Shaping a minibinder to the sensor protein SpaK

The site on SpaK, a subtilin biosynthesis sensor protein from an unclassified Lachnospiraceae bacterium, mixes aromatic rings, acidic side chains and exposed strand backbone. A 65-residue binder must cover the rings while supplying partners for the polar groups it shields from water. All structures and binding effects described here are computed, and none has been measured.

Target sequence: MFKSIDETDKFSYEDCVLTGIEKAEDGLIMDVEALIVRDNNSQNTNFTESYAGPTAIKFVDGKITDIVKAGFKYYDADGRLIKEVPDEPVVKPQWESLIKTFDGNYLPALDKGDGRYTVEIEMSEDDGTQGNSYLLTIEASGVVITWDRYLNRVGR

Starting binder: GLSEEEREELERALRRIKSGDKGAPPTLVLRPGEYPLRVPNRLSAADERRAVELFREVNEEARRS

At the outset, the binder's second strand pairs with target G71, K73 and Y75, and its second helix lies along target Y75 to G79. Changes always refer to the binder, and each mutant is made from the best design so far and compared with it.

G20A adds a methyl group to a loop residue with no lasting target contact. It is predicted to be neutral. Alanine finds no partner either.

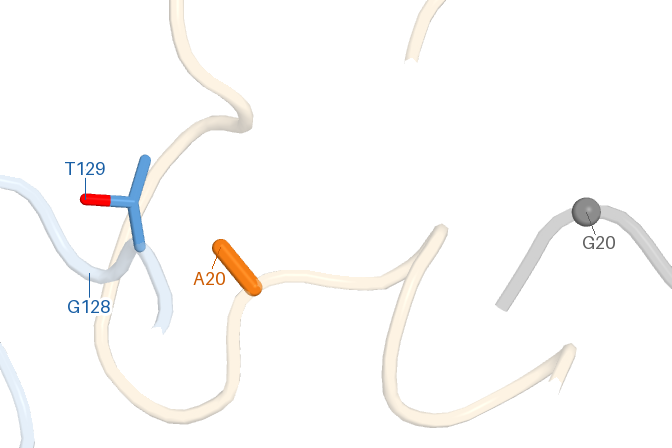
G20A near target G128 and T129, with the old side chain gray, the new one orange and target residues blue. Only one of the repeated predictions is pictured each time, with dashes for its possible hydrogen bonds; the description keeps to bonds found in a majority of the models.

E5Y/R12E/F55V alters three helical residues: E5 is free of the target, R12 sits near the like charge of target R156, and F55 rests on target D76 and A77. The mutant comes out far behind in the prediction. No reliable binding arrangement emerges. Shrinking F55 may remove important packing, but the three effects cannot be separated.

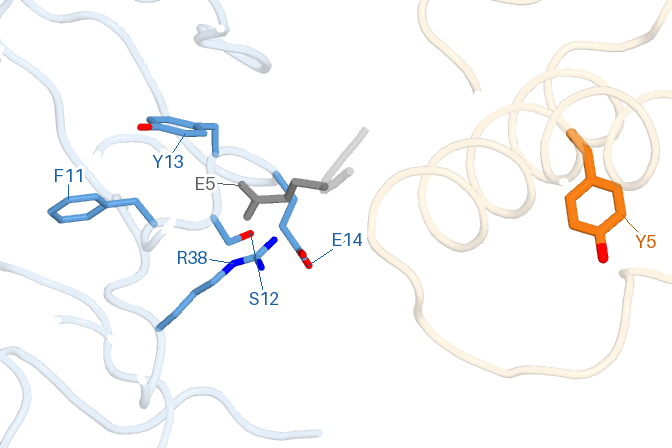
E5Y, overlaid on the earlier pose, near target F11, S12, Y13, E14 and R38.

L37N replaces a second-strand leucine whose backbone hydrogen-bonds to target Y75. The prediction is strongly deleterious. The bond survives, but the binder shifts and its F55 leaves target D76 and A77. Leucine may help seat the helix beside the strand, a job poorly suited to a small polar amide.

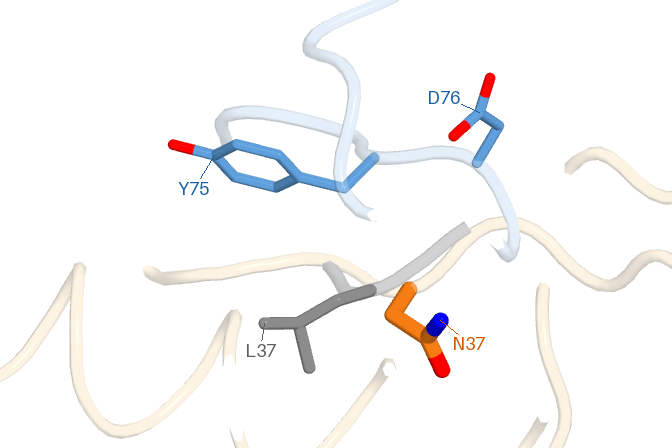
L37N beside target Y75 and D76.

L37K puts a long, charged side chain on the same backbone partner of target Y75. It too comes out behind in the prediction, though less severely. The backbone bond again persists while F55 loses its target contacts. Lysine's hydrocarbon stem may partly substitute for leucine.

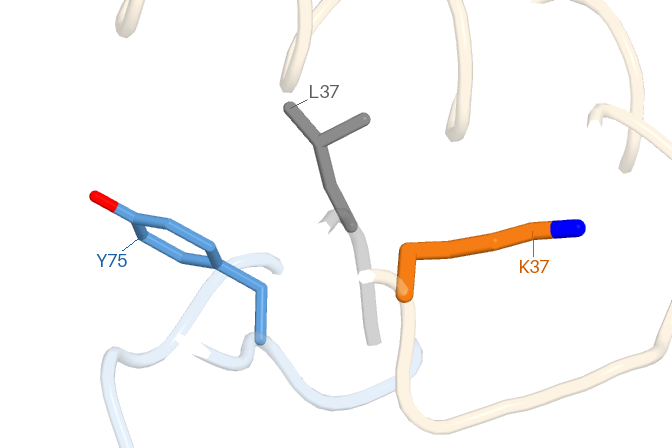
L37K beside target Y75.

In L30I/V39A/R56F, first-strand L30 has no target partner, V39 pairs with target K73 and touches Y75, and helical R56 lies against target D78. The combination is predicted to be highly deleterious. The binder shifts, A39 keeps both contacts, and F56 merely grazes target A77. Thinner packing at 39 or a ring beside the acidic loop could be responsible.

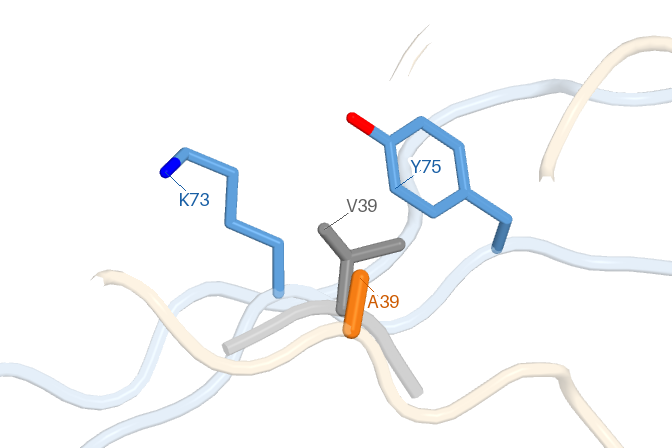
V39A beside target K73 and Y75.

R12G removes the first-helix charge near target R156. The prediction is essentially unchanged. The binder shifts and glycine touches nothing, so the apparent repulsion probably costs little.

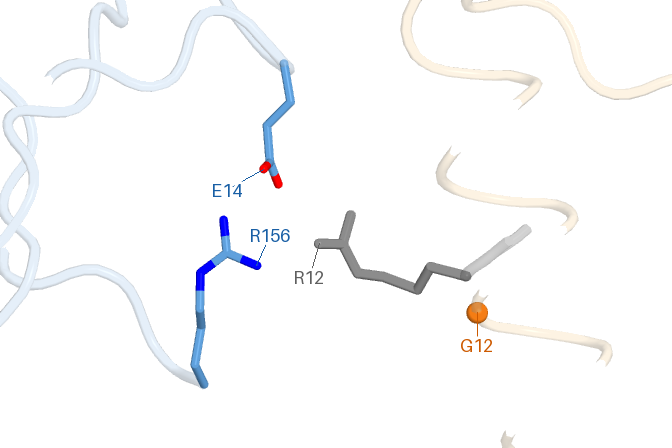
R12G near target E14 and R156.

L30R/P36V/S65Q changes two residues without target contacts, along with second-strand P36, which rests on target Y74. This mutant comes out ahead in the prediction and becomes the best design so far. V36 reaches target I82 as well as Y74, while R30 and Q65 remain free. In the shifted complex, binder G23 and A24 meet target D111 and P108, and binder R38 forms a salt bridge with target E122. Valine suits strands and hydrophobic neighbors, but its contribution is not isolated.

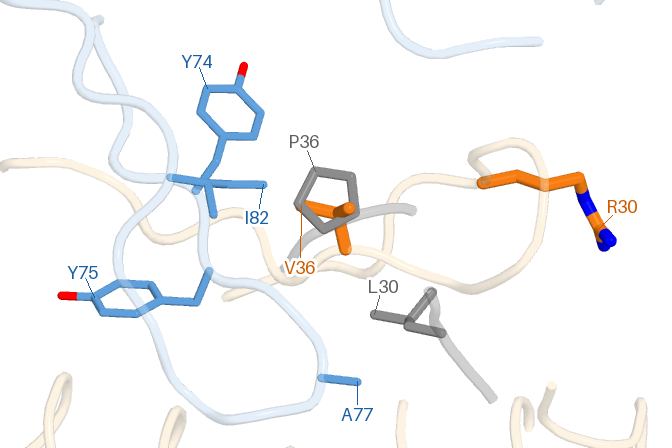
P36V and L30R with target Y74, Y75, A77 and I82.

R15Y/R42H/R63K replaces three arginines that now form salt bridges with target E14, D111 and D78, respectively. It is predicted to be deleterious. K63 keeps its bridge, whereas Y15 and H42 retain only packing, on target E14 and L135. The lost charge pairs may matter, although neither is tested alone here.

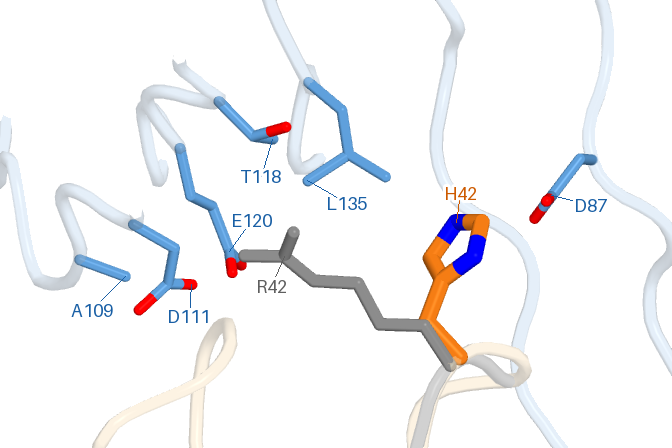
R42H among target D87, A109, D111, T118, E120 and L135.

G23K/N41Y/R42Y alters three loop residues. G23 and R42 both bond to target D111, while N41 hydrogen-bonds to target G71, V85 and D87. The mutant falls far behind in the prediction. K23 and Y42 scarcely reach the target, and Y41 trades the V85 and D87 bonds for one to target E84. These bulky replacements probably fit the close polar network poorly.

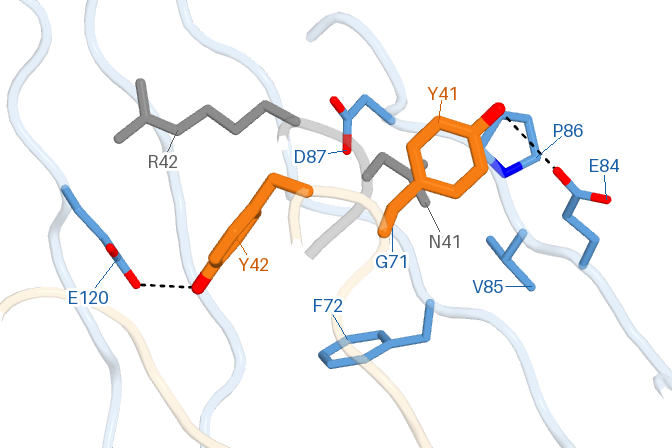
N41Y and R42Y with target G71, F72, E84, V85, P86, D87 and E120.

G1P/R12K/A45P changes the N-terminus and one residue in each helix, all currently without target partners. The predicted effect is neutral. The replacements also stay clear of the interface.

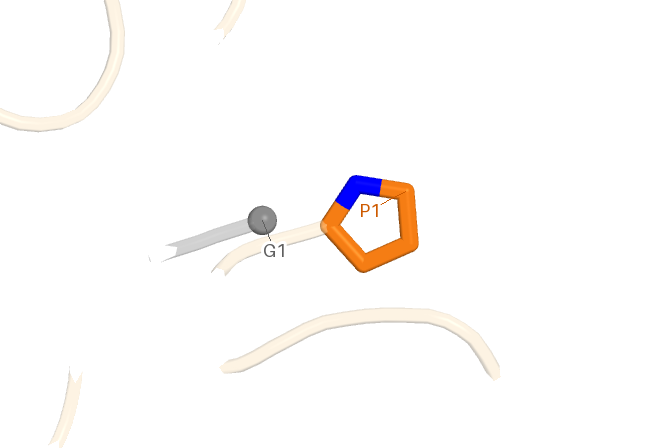
G1P, with no target residue close enough to draw.

G20A is tried again on the updated design, where the loop glycine still lacks a partner. Once more the prediction hardly moves. Alanine adds no contact, and binder R15 loses its packing on target E14 at no evident cost.

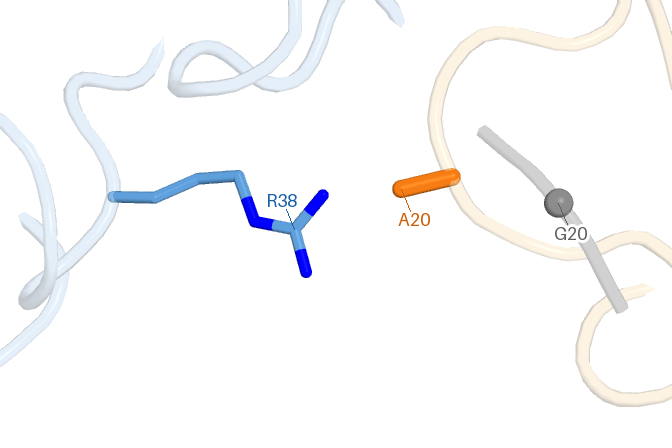
G20A near target R38, with the old binder overlaid on the new pose.

K22Q/L28F/E48Q involves loop K22, which touches target D111, first-strand L28, which has no partner, and helical E48, which bridges to target K73 and hydrogen-bonds to Y75. The mutant comes out level in the prediction. Q22 moves to target Y13 and L110, F28 stays free, and Q48 keeps a hydrogen bond to K73. A neutral amide may suffice at 48, or gains elsewhere may mask a loss.

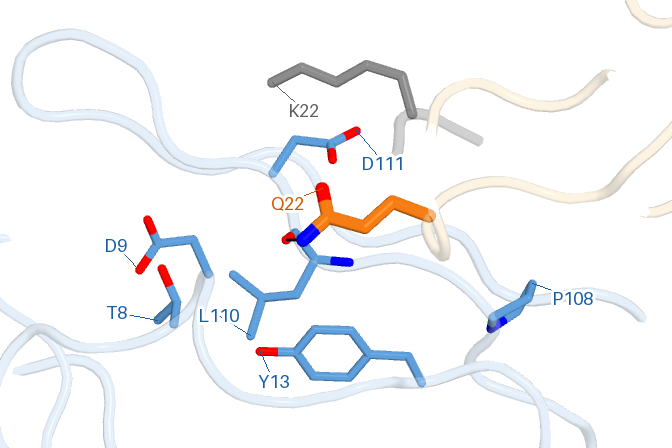
K22Q with target T8, D9, Y13, P108, L110 and D111, the old binder overlaid on the new pose.

T27G removes a first-strand side chain that hydrogen-bonds to target Q130. It is predicted to be neutral. The backbone of binder P25 bonds to Q130 instead, perhaps compensating.

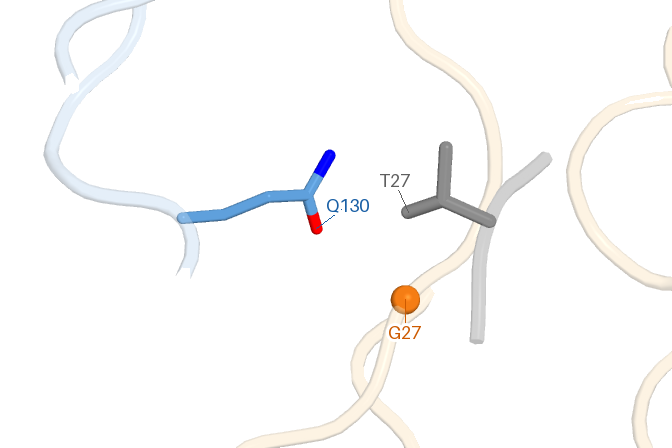
T27G beside target Q130.

R42T shortens the loop residue that bridges to target D111 and lies on L135. The change is predicted to be beneficial and is carried forward. Threonine packs against target E120 and L135, binder K22 takes over the D111 salt bridge, and binder G23 pairs with the backbone of target P108. The gain may come from this rearrangement of the neighboring loop.

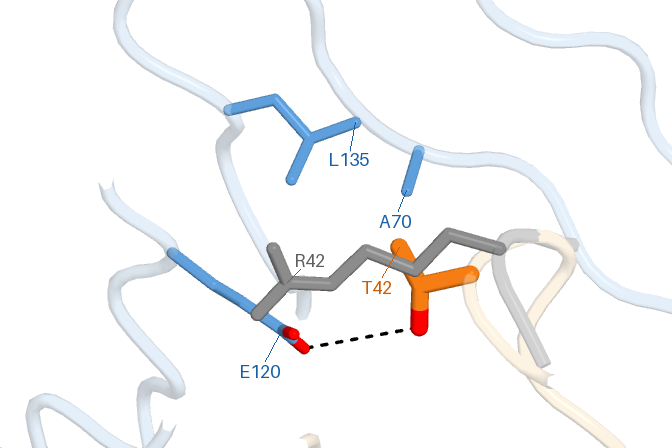
R42T with target A70, E120 and L135, the old binder overlaid on the new pose.

E48W/R56N/N59Y alters the second helix, where E48 hydrogen-bonds to target Y75, R56 touches target D78 and N59 touches target A77. It comes out behind in the prediction. W48 packs on Y75 without the hydrogen bond, N56 and Y59 both meet A77, and binder V36 and L37 lose their packing on the target tyrosines. The larger rings may disturb the strand's fit.

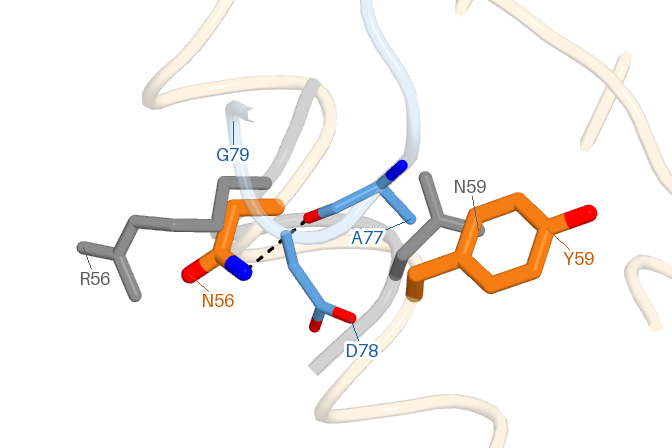
R56N and N59Y beside target A77, D78 and G79.

D21N/R38S/T42R changes loop D21, near the like charge of target E14, strand R38, which contacts target F72, Y74, Q130 and G131, and T42, which rests on target E120 and L135. The mutant is predicted to be beneficial, and all three changes are kept. N21 touches target S12, S38 retains Y74 and Q130, and the restored R42 bridges to both D111 and E120. Binder V29 and R30 gain contacts with target T129 and G128, possibly because serine leaves more room. No single change can be credited, and the best residue at 42 may depend on its surroundings.

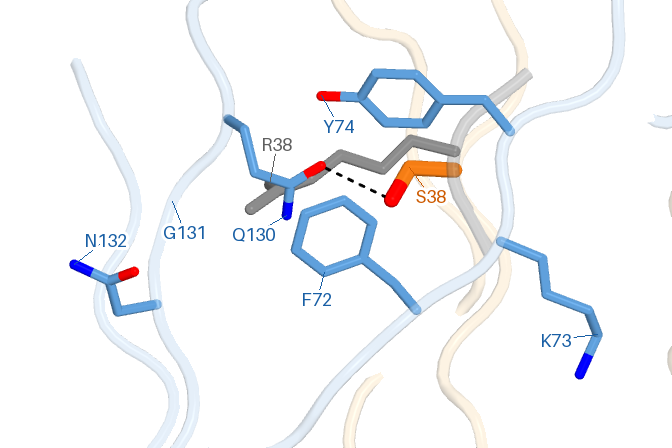
R38S with target F72, K73, Y74, Q130, G131 and N132.

G23H/L37V/E48H replaces the backbone partner of target P108 and two residues packed on target Y75, with E48 also bridging to target K73. The prediction is deleterious. V37 keeps its contacts, but H23 loses the backbone bond, H48 loses the salt bridge, and binder R42 loses both of its own. Histidine may crowd a loop that glycine fits closely.

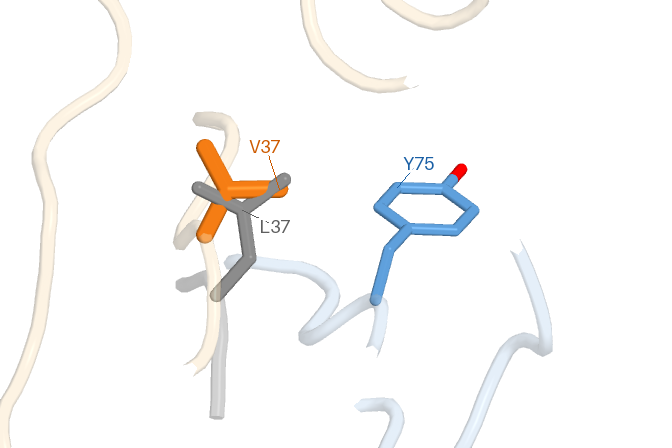
L37V beside target Y75.

R56E reverses the charge of the helical residue lying against target D78. It is predicted to be neutral. Glutamate packs on target D78 and G79, suggesting that this contact depends little on charge.

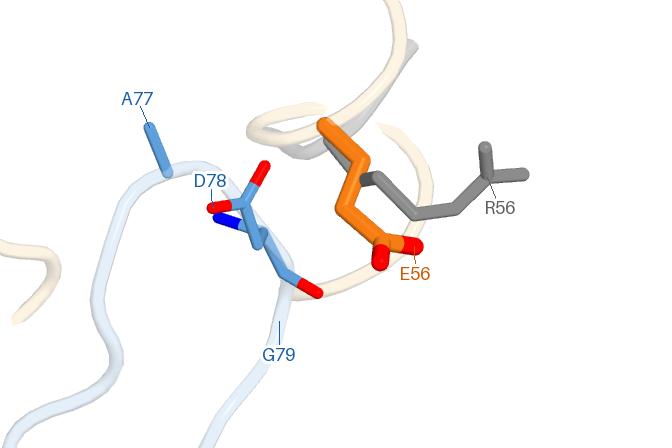
R56E beside target A77, D78 and G79.

The best design overall carries D21N/L30R/P36V/R38S/S65Q, with arginine back at 42. It comes out far ahead of the start in the prediction, with a confidently modelled interface.

Final binder: GLSEEEREELERALRRIKSGNKGAPPTLVRRPGEYVLSVPNRLSAADERRAVELFREVNEEARRQ

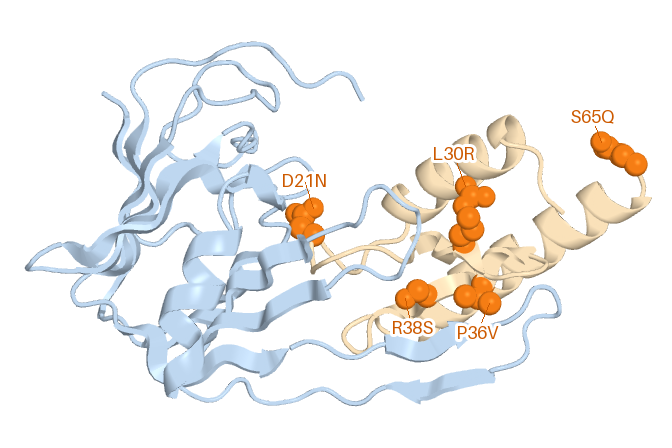
The final complex, with the target pale blue, the binder pale orange and side chains that differ from the start as orange spheres.

The predictions favor a binder whose residues 37, 39 and 41 pair with the backbone of target Y75, K73 and G71. Leucine at 37 has the clearest support, since asparagine and lysine each do worse alone. Evidence from combined changes favors valine at 36 and 39 against the target tyrosines, serine at 38, asparagine at 41 for its hydrogen bonds, and phenylalanine at 55 over target D76 and A77.

Around this core, the favored design offers positive charges at 22, 42 and 63 to target D111, E120 and D78, although threonine can also serve at 42. It keeps glycine at 23 and a hydrogen-bonding glutamate at 48, while positions 12, 20 and 27 and the charge at 56 appear more forgiving. The predictions argue against polar replacements at 37 and, less directly, against bulky residues at 23 and new rings at 41, 42 or 48.